The target is a phospholipid transport system transporter-binding protein: MVIQREGRRIYVRGPVIFDNVVEMTRQGIALLDEDGLIVDLAEVIELDSSAISMLFEWLRVAHTRNQQLYYVNLPANLGSLMQLYGVTDFVPFDHTITQ

The starting binder is a nanobody of 120 residues: ELQLVESGGGLVQAGGSLTVSCAASGDTSRIVDMGWSRQAPGKERELVAEIYDGGGTAYADTVKGRFTISRDNAKNTLYLQMNSLKPEDTAMYYCAADADVTRFLARTHWGQGTQVTVSG

Backbone model:
Amino acid sequence: MVIQREGRRIYVRGPVIFDNVVEMTRQGIALLDEDGLIVDLAEVIELDSSAISMLFEWLRVAHTRNQQLYYVNLPANLGSLMQLYGVTDFVPFDHTITQ
Amino acid sequence: ELQLVESGGGLVQAGGSLTVSCAASGDTSRIVDMGWSRQAPGKERELVAEIYDGGGTAYADTVKGRFTISRDNAKNTLYLQMNSLKPEDTAMYYCAADADVTRFLARTHWGQGTQVTVSG
Repeated sequence: MVIQREGRRIYVRGPVIFDNVVEMTRQGIALLDEDGLIVDLAEVIELDSSAISMLFEWLRVAHTRNQQLYYVNLPANLGSLMQLYGVTDFVPFDHTITQ
Repeated sequence: ELQLVESGGGLVQAGGSLTVSCAASGDTSRIVDMGWSRQAPGKERELVAEIYDGGGTAYADTVKGRFTISRDNAKNTLYLQMNSLKPEDTAMYYCAADADVTRFLARTHWGQGTQVTVSG
């Protein structure tokens, strides 16, 4: 489990699950120190519904700091969980599908 | 529809220099950052350099001091100036741009790549 900043891009690598999500949430908040940060989720390999709470908490904190925060490469199973919780503003077009 | 087209790749001797370019066209108004990544045969794609709205930059440790990323916003063109090239810089170089989709989501767009081959 790794959360890491390179420039203005924040990488989340490995699992985001109940056992680690509180610590990952805290680590991510510590990295939210400027406007226009991009969180890249391409290397999230395992998740459960607690990942949704982490993503919302980061957005809430960024909002209180007047920072724009973007997510890229949302995993398909995370997108499905977000739809299940009725978060339609978060339901992107699948980033990997060309039709 | 955002499109990215790389150019300027080629064969160069070790110690030489090369500039690659990426022309962005279509809906460029939503771009929030751009960058270069590279992929050598048999290896994973790796980030080389990024440039952000406002002009901040970041570089991989392996290229710091040798490569310079820049952007001409009037032409929507991204550049990577590569100096002191080494054989290990041989790779397909890809342009990338993140463009916003909604308030909270962006989409990464990739070009088709331009080959850089460093001999010697």

Residues are numbered sequentially along each chain, not by an antibody scheme. All structures and outcomes here are computed predictions, not measurements.

The site lies mostly on the target's strands and adjoining loops. Binder Asp33 in CDR1, Glu50 in CDR2 and Asp98 in CDR3 form salt bridges with target Arg9. Further along CDR3, Phe104 and Ala106 make backbone-to-backbone hydrogen bonds with target Tyr71, while binder Val32, Asp100 and Ala106 rest against target Tyr70.

Problem: What happens when binder CDR3 takes the swap leucine 105 to arginine?

Solution: The design ranks far worse than the start. Leu105 only grazes target Tyr70 and Tyr71, yet with arginine the binder cannot be placed reliably. Such light contacts do not explain so large a drop.

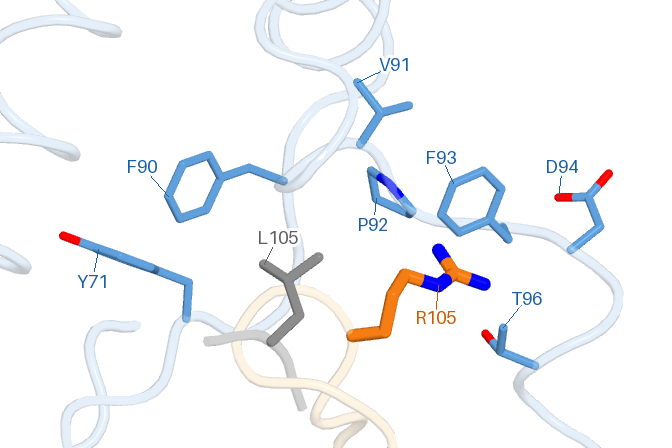
Binder leucine 105 to arginine near target Tyr71 and Phe90, with the old side chain gray, the new one orange and target residues blue. Only one of the repeated predictions is pictured each time, with dashes for its possible hydrogen bonds; the description keeps to bonds found in a majority of the models.

Problem: How does the binder fare with both tyrosine 52 to lysine in CDR2 and threonine 102 to arginine in CDR3?

Solution: It scores below the start. Tyr52 lies against target Arg8 and hydrogen-bonds to its backbone, while Thr102 brushes target Tyr70. The new complex is uncertain. Added positive charge near the target's arginines may be unfavorable, but neither swap is tested alone.

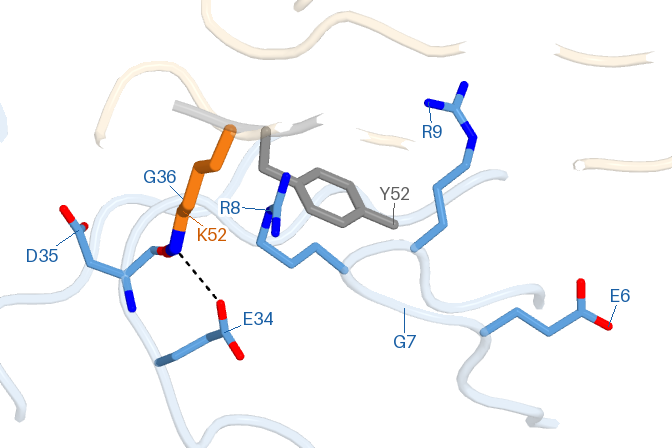
Binder tyrosine 52 to lysine, with target Arg8 and Arg9.

Problem: What does arginine 103 to lysine do in binder CDR3?

Solution: The ranking is about the same, so the start remains the running best. Both residues hydrogen-bond through their backbone to target Gln68, which may be why the side chain can change. Lysine also meets target Phe93, to no evident benefit.

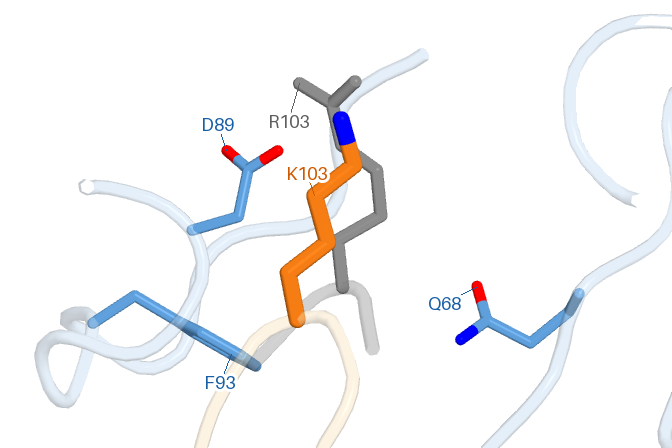
Binder arginine 103 to lysine, with target Gln68 and Phe93.

Problem: What follows from pairing phenylalanine 104 to valine with alanine 106 to tyrosine in binder CDR3?

Solution: The pair is predicted to impair binding greatly. Both original residues bond to the backbone of target Tyr71, with their side chains against target Leu59, Phe90 and Tyr70. No dependable arrangement emerges afterward. Valine may leave a gap or tyrosine may crowd the strand, and the effects cannot be separated.

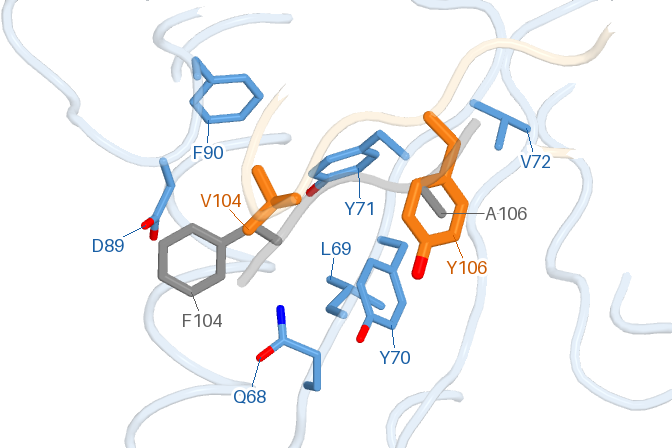
Binder phenylalanine 104 to valine and alanine 106 to tyrosine, with target Tyr70, Tyr71 and Phe90.

Problem: How does valine 32 to tryptophan in binder CDR1 compare with the start?

Solution: It ranks worse. Val32 sits against target Tyr70, and with tryptophan the binder's position is unresolved. The much larger side chain probably does not fit there.

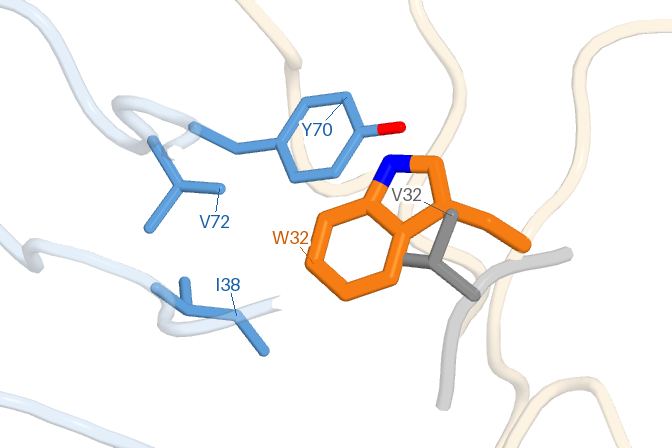
Binder valine 32 to tryptophan, with target Ile38, Tyr70 and Val72.

Problem: What is the effect of binder tyrosine 52 to glutamate?

Solution: This design is expected to be a weaker binder than the start. An acid might seem a natural partner for target Arg8, but tyrosine's packing and hydrogen bond give way to no trustworthy complex. A nearby opposite charge is apparently not enough.

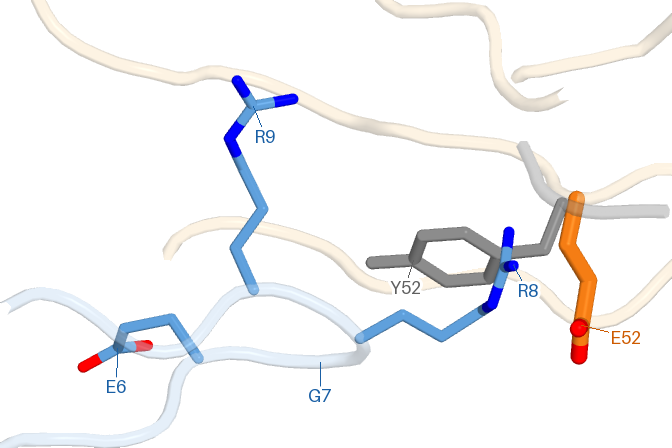
Binder tyrosine 52 to glutamate, with target Glu6, Arg8 and Arg9.

Problem: And binder tyrosine 52 to serine?

Solution: It scores about level with the start and is not kept. Serine loses the hydrogen bond but still touches target Arg8, and binder Asp33 gains contact with target Ile38. The ring seems dispensable, and this position may prefer neutral side chains to charged ones.

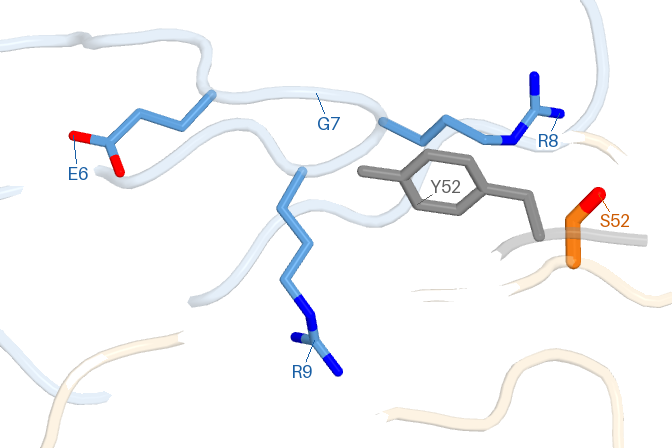
Binder tyrosine 52 to serine, with target Gly7 and Arg8.

Problem: Where does binder phenylalanine 104 to arginine rank?

Solution: It ranks below the start. The phenyl ring lies against target Leu59 and Phe90, whereas the arginine design has no well-defined placement. Burying a charge among these hydrophobic residues is likely to be costly.

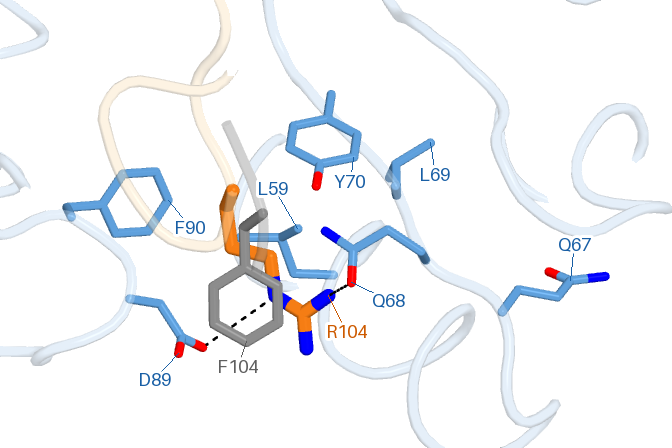
Binder phenylalanine 104 to arginine, with target Leu59 and Phe90.

Problem: What comes of binder alanine 106 to serine?

Solution: The design scores far below the start. Ala106 rests on target Tyr70 and pairs with the backbone of target Tyr71, but the serine complex is too uncertain to read. One possibility is that the hydroxyl is shielded from water without gaining a hydrogen-bond partner.

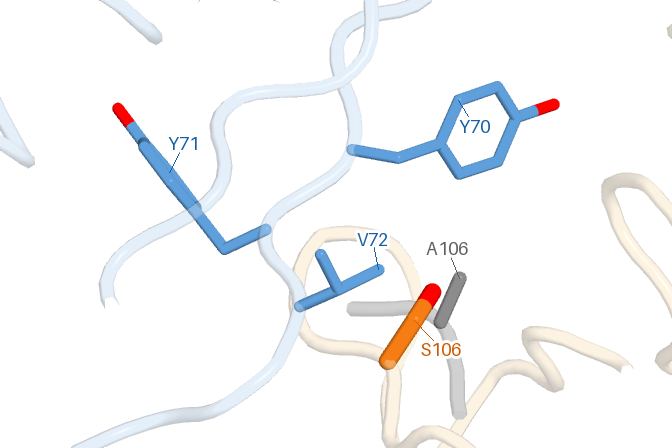
Binder alanine 106 to serine, with target Tyr70, Tyr71 and Val72.

Problem: How does the binder respond to arginine 103 to proline?

Solution: The swap is predicted to impair binding. Arg103 bonds through its backbone to target Gln68, and the proline design settles into no clear position. Proline lacks an amide hydrogen and restricts the backbone, which could explain why it is tolerated less well than lysine.

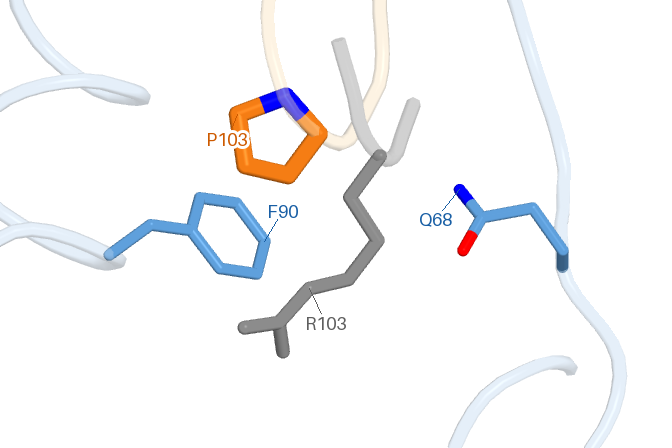
Binder arginine 103 to proline, with target Gln68 and Phe90.

Problem: What does threonine 108 to glutamine do in binder CDR3?

Solution: It ranks better than the start and becomes the running best. Threonine only skims target Arg9, Val72 and Asn73, while glutamine hydrogen-bonds to Asn73, probably thanks to its longer reach. Elsewhere, binder Glu50 gains packing against target Arg9, and binder Leu105 against target Gln83.

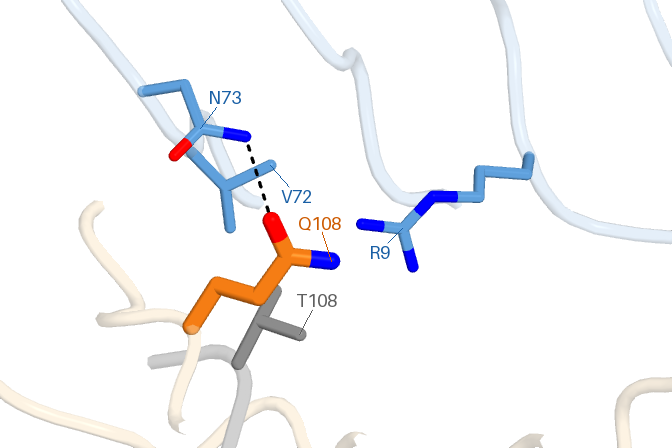
Binder threonine 108 to glutamine, with target Arg9, Val72 and Asn73.

Problem: With Gln108 in place, how do leucine 105 to histidine and arginine 107 to isoleucine fare together in binder CDR3?

Solution: They score below the running best. Leucine's contact with target Gln83 is lost, and histidine only grazes target Tyr70, Tyr71 and Leu74. Arg107 brushes target Val72, but isoleucine finds no lasting partner. Binder Phe104 also loses target Met82, although binder Asp33 gains target Ile38. Looser CDR3 packing may be responsible, with neither swap singled out.

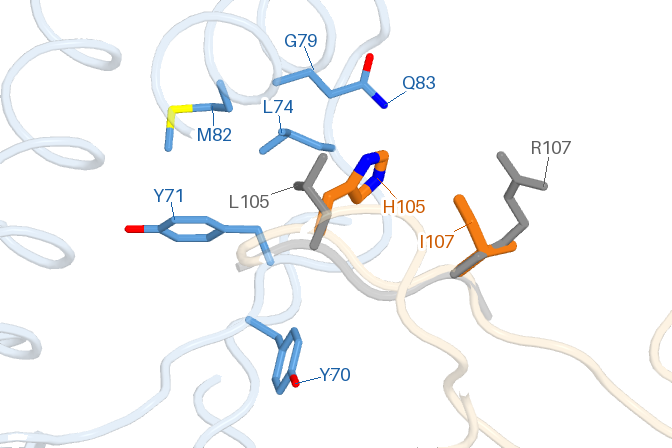
Binder leucine 105 to histidine and arginine 107 to isoleucine, with target Tyr71, Met82 and Gln83.

Problem: What happens with aspartate 53 to tryptophan in binder CDR2?

Solution: The design is expected to bind more weakly than the running best. Asp53 lightly touches target Arg8, and tryptophan makes no consistent contact. Binder Glu50 also loses its salt bridge to target Arg9, suggesting that the bulky ring disturbs its neighbors.

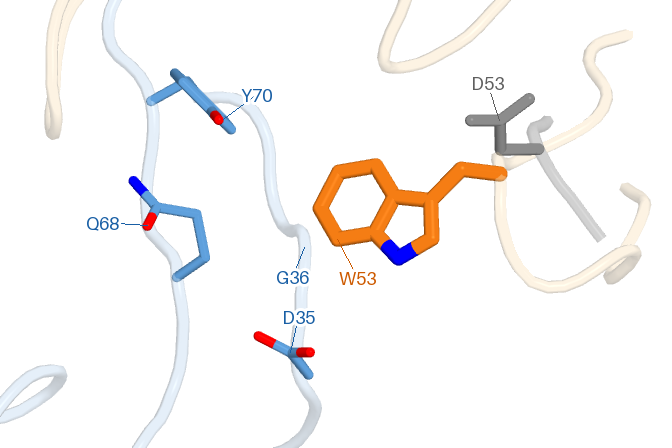
Binder aspartate 53 to tryptophan, with target Asp35, Gly36 and Tyr70.

Problem: How does binder glutamine 108 to tyrosine compare with the running best?

Solution: It ranks far worse. Glutamine hydrogen-bonds to target Asn73, while tyrosine yields no reliable complex. A rigid ring may be too large for a space that accepts threonine or glutamine.

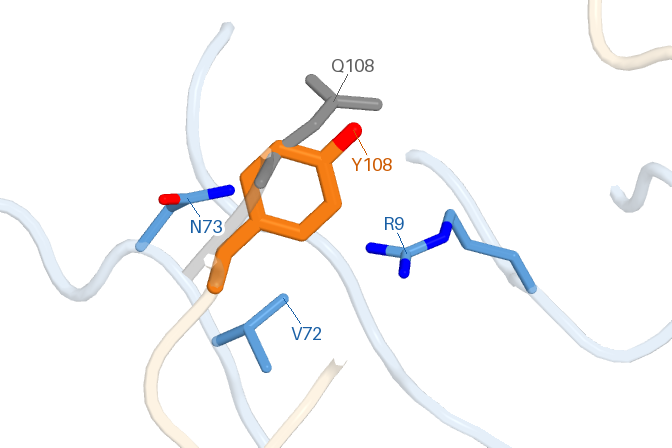
Binder glutamine 108 to tyrosine, with target Arg9, Val72 and Asn73.

Problem: What follows from pairing phenylalanine 104 to tryptophan with alanine 106 to leucine in the binder?

Solution: The pair is predicted to improve binding, and both swaps are carried forward. In the preceding running best, Phe104 meets target Leu59, Met82 and Gly86; tryptophan spreads across target Leu59, Tyr71, Leu74, Met82 and Gln83. Leucine keeps alanine's contact with target Tyr70 and adds target Ile38 and Val72. Both positions retain their backbone bonds to target Tyr71.

Some packing is lost, as binder Asp98, Asp100 and Leu105 part from target Ile38, Tyr70 and Gln83, respectively. Fuller hydrophobic coverage plausibly outweighs this, though neither swap can be credited alone.

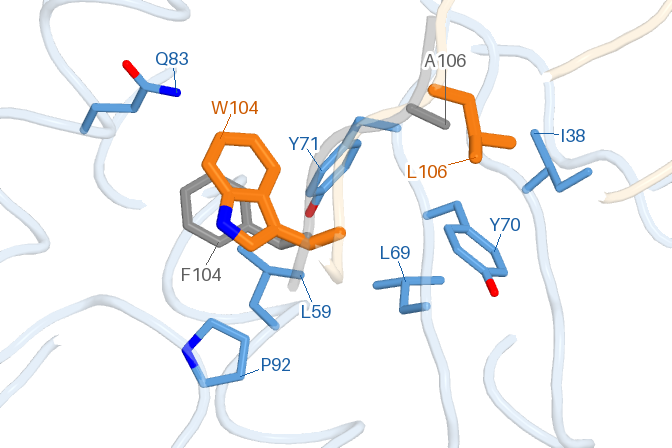
Binder phenylalanine 104 to tryptophan and alanine 106 to leucine, with target Ile38, Leu59, Tyr70 and Tyr71.

Problem: What is the effect of aspartate 100 to lysine in binder CDR3?

Solution: The design scores above the running best and replaces it. Asp100, which hydrogen-bonds to target Tyr70 in the start, by now has no steady contact. Lysine lies against that tyrosine, and binder Asp33 gains target Ile38. Lysine's long hydrocarbon stem and positive tip may both suit an aromatic ring.

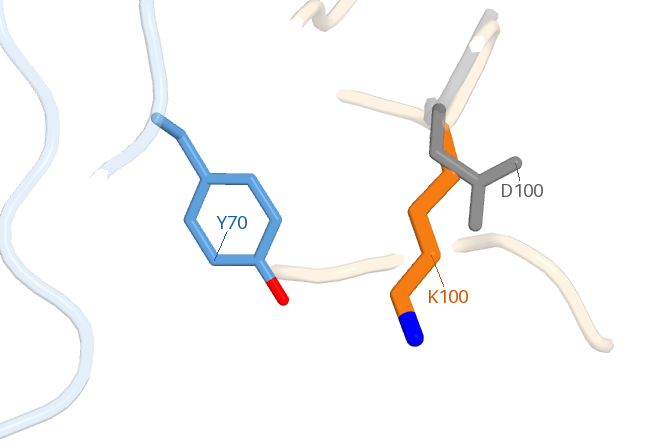
Binder aspartate 100 to lysine, with target Tyr70.

Problem: Where does alanine 58 to tyrosine in binder CDR2 rank?

Solution: It ranks better, and the swap joins the running best. Alanine scarcely reaches target Gly7, whereas tyrosine covers target Glu6 and Gly7. Binder Trp104 also picks up target Pro92. Glycine leaves its backbone exposed, probably offering a good surface for a flat ring.

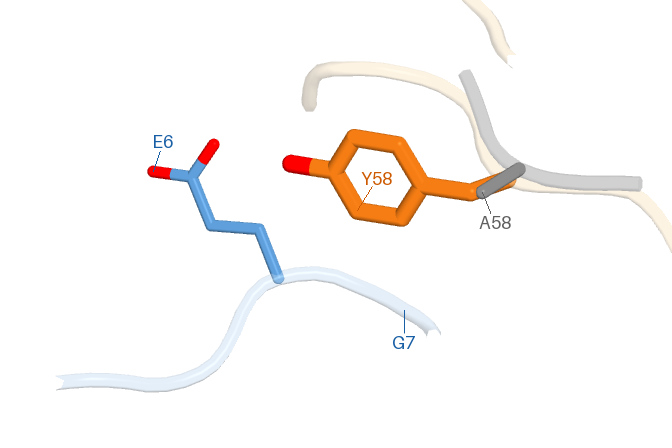
Binder alanine 58 to tyrosine, with target Glu6 and Gly7.

Problem: What comes of binder arginine 107 to glutamate?

Solution: The ranking is essentially unchanged, and Arg107 stays. Either residue only brushes target Val72, which may be why reversing the charge matters little. Binder Trp104 loses contact with target Val91 and Pro92 at no clear cost.

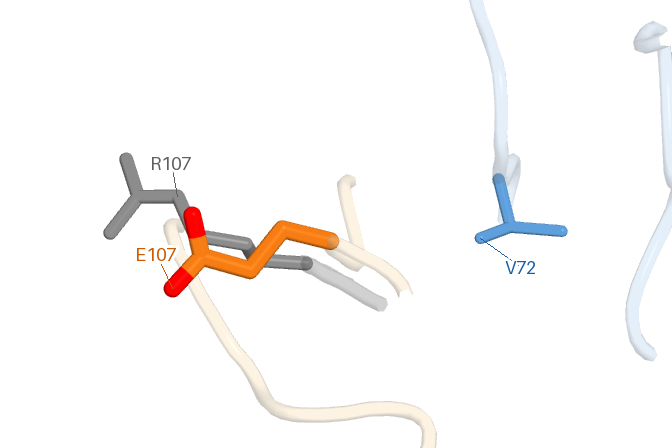
Binder arginine 107 to glutamate, with target Val72.

The best design overall carries alanine 58 to tyrosine, aspartate 100 to lysine, phenylalanine 104 to tryptophan, alanine 106 to leucine and threonine 108 to glutamine. It ranks far better than the start, and its interface is predicted with confidence.

Its sequence is: ELQLVESGGGLVQAGGSLTVSCAASGDTSRIVDMGWSRQAPGKERELVAEIYDGGGTYYADTVKGRFTISRDNAKNTLYLQMNSLKPEDTAMYYCAADAKVTRWLLRQHWGQGTQVTVSG

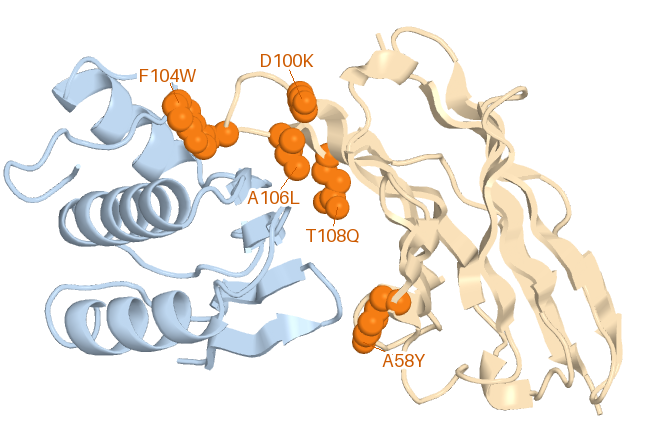
The whole final complex, with the target pale blue, the binder pale orange and side chains that differ from the start as orange spheres.

Against this target, the predictions favor a CDR3 that pairs its backbone with target Tyr71 and places hydrophobic side chains alongside. The best combination tried is tryptophan at binder position 104 with leucines at 105 and 106. They also favor keeping binder Asp33, Glu50 and Asp98 around target Arg9, although no swap tests these acids directly.

Around that core, the preferred binder has a compact Val32 and a long Lys100 on target Tyr70, an amide at 108 that reaches target Asn73, an aromatic ring at 58 over target Glu6 and Gly7, and a neutral residue at 52 beside target Arg8.

The predictions disfavor bulky rings at binder positions 32, 53 and 108, arginine at 104 or 105, glutamate at 52, serine at 106 and proline at 103. Added size appears useful where it reaches more target surface while leaving the backbone pairing and salt bridges intact.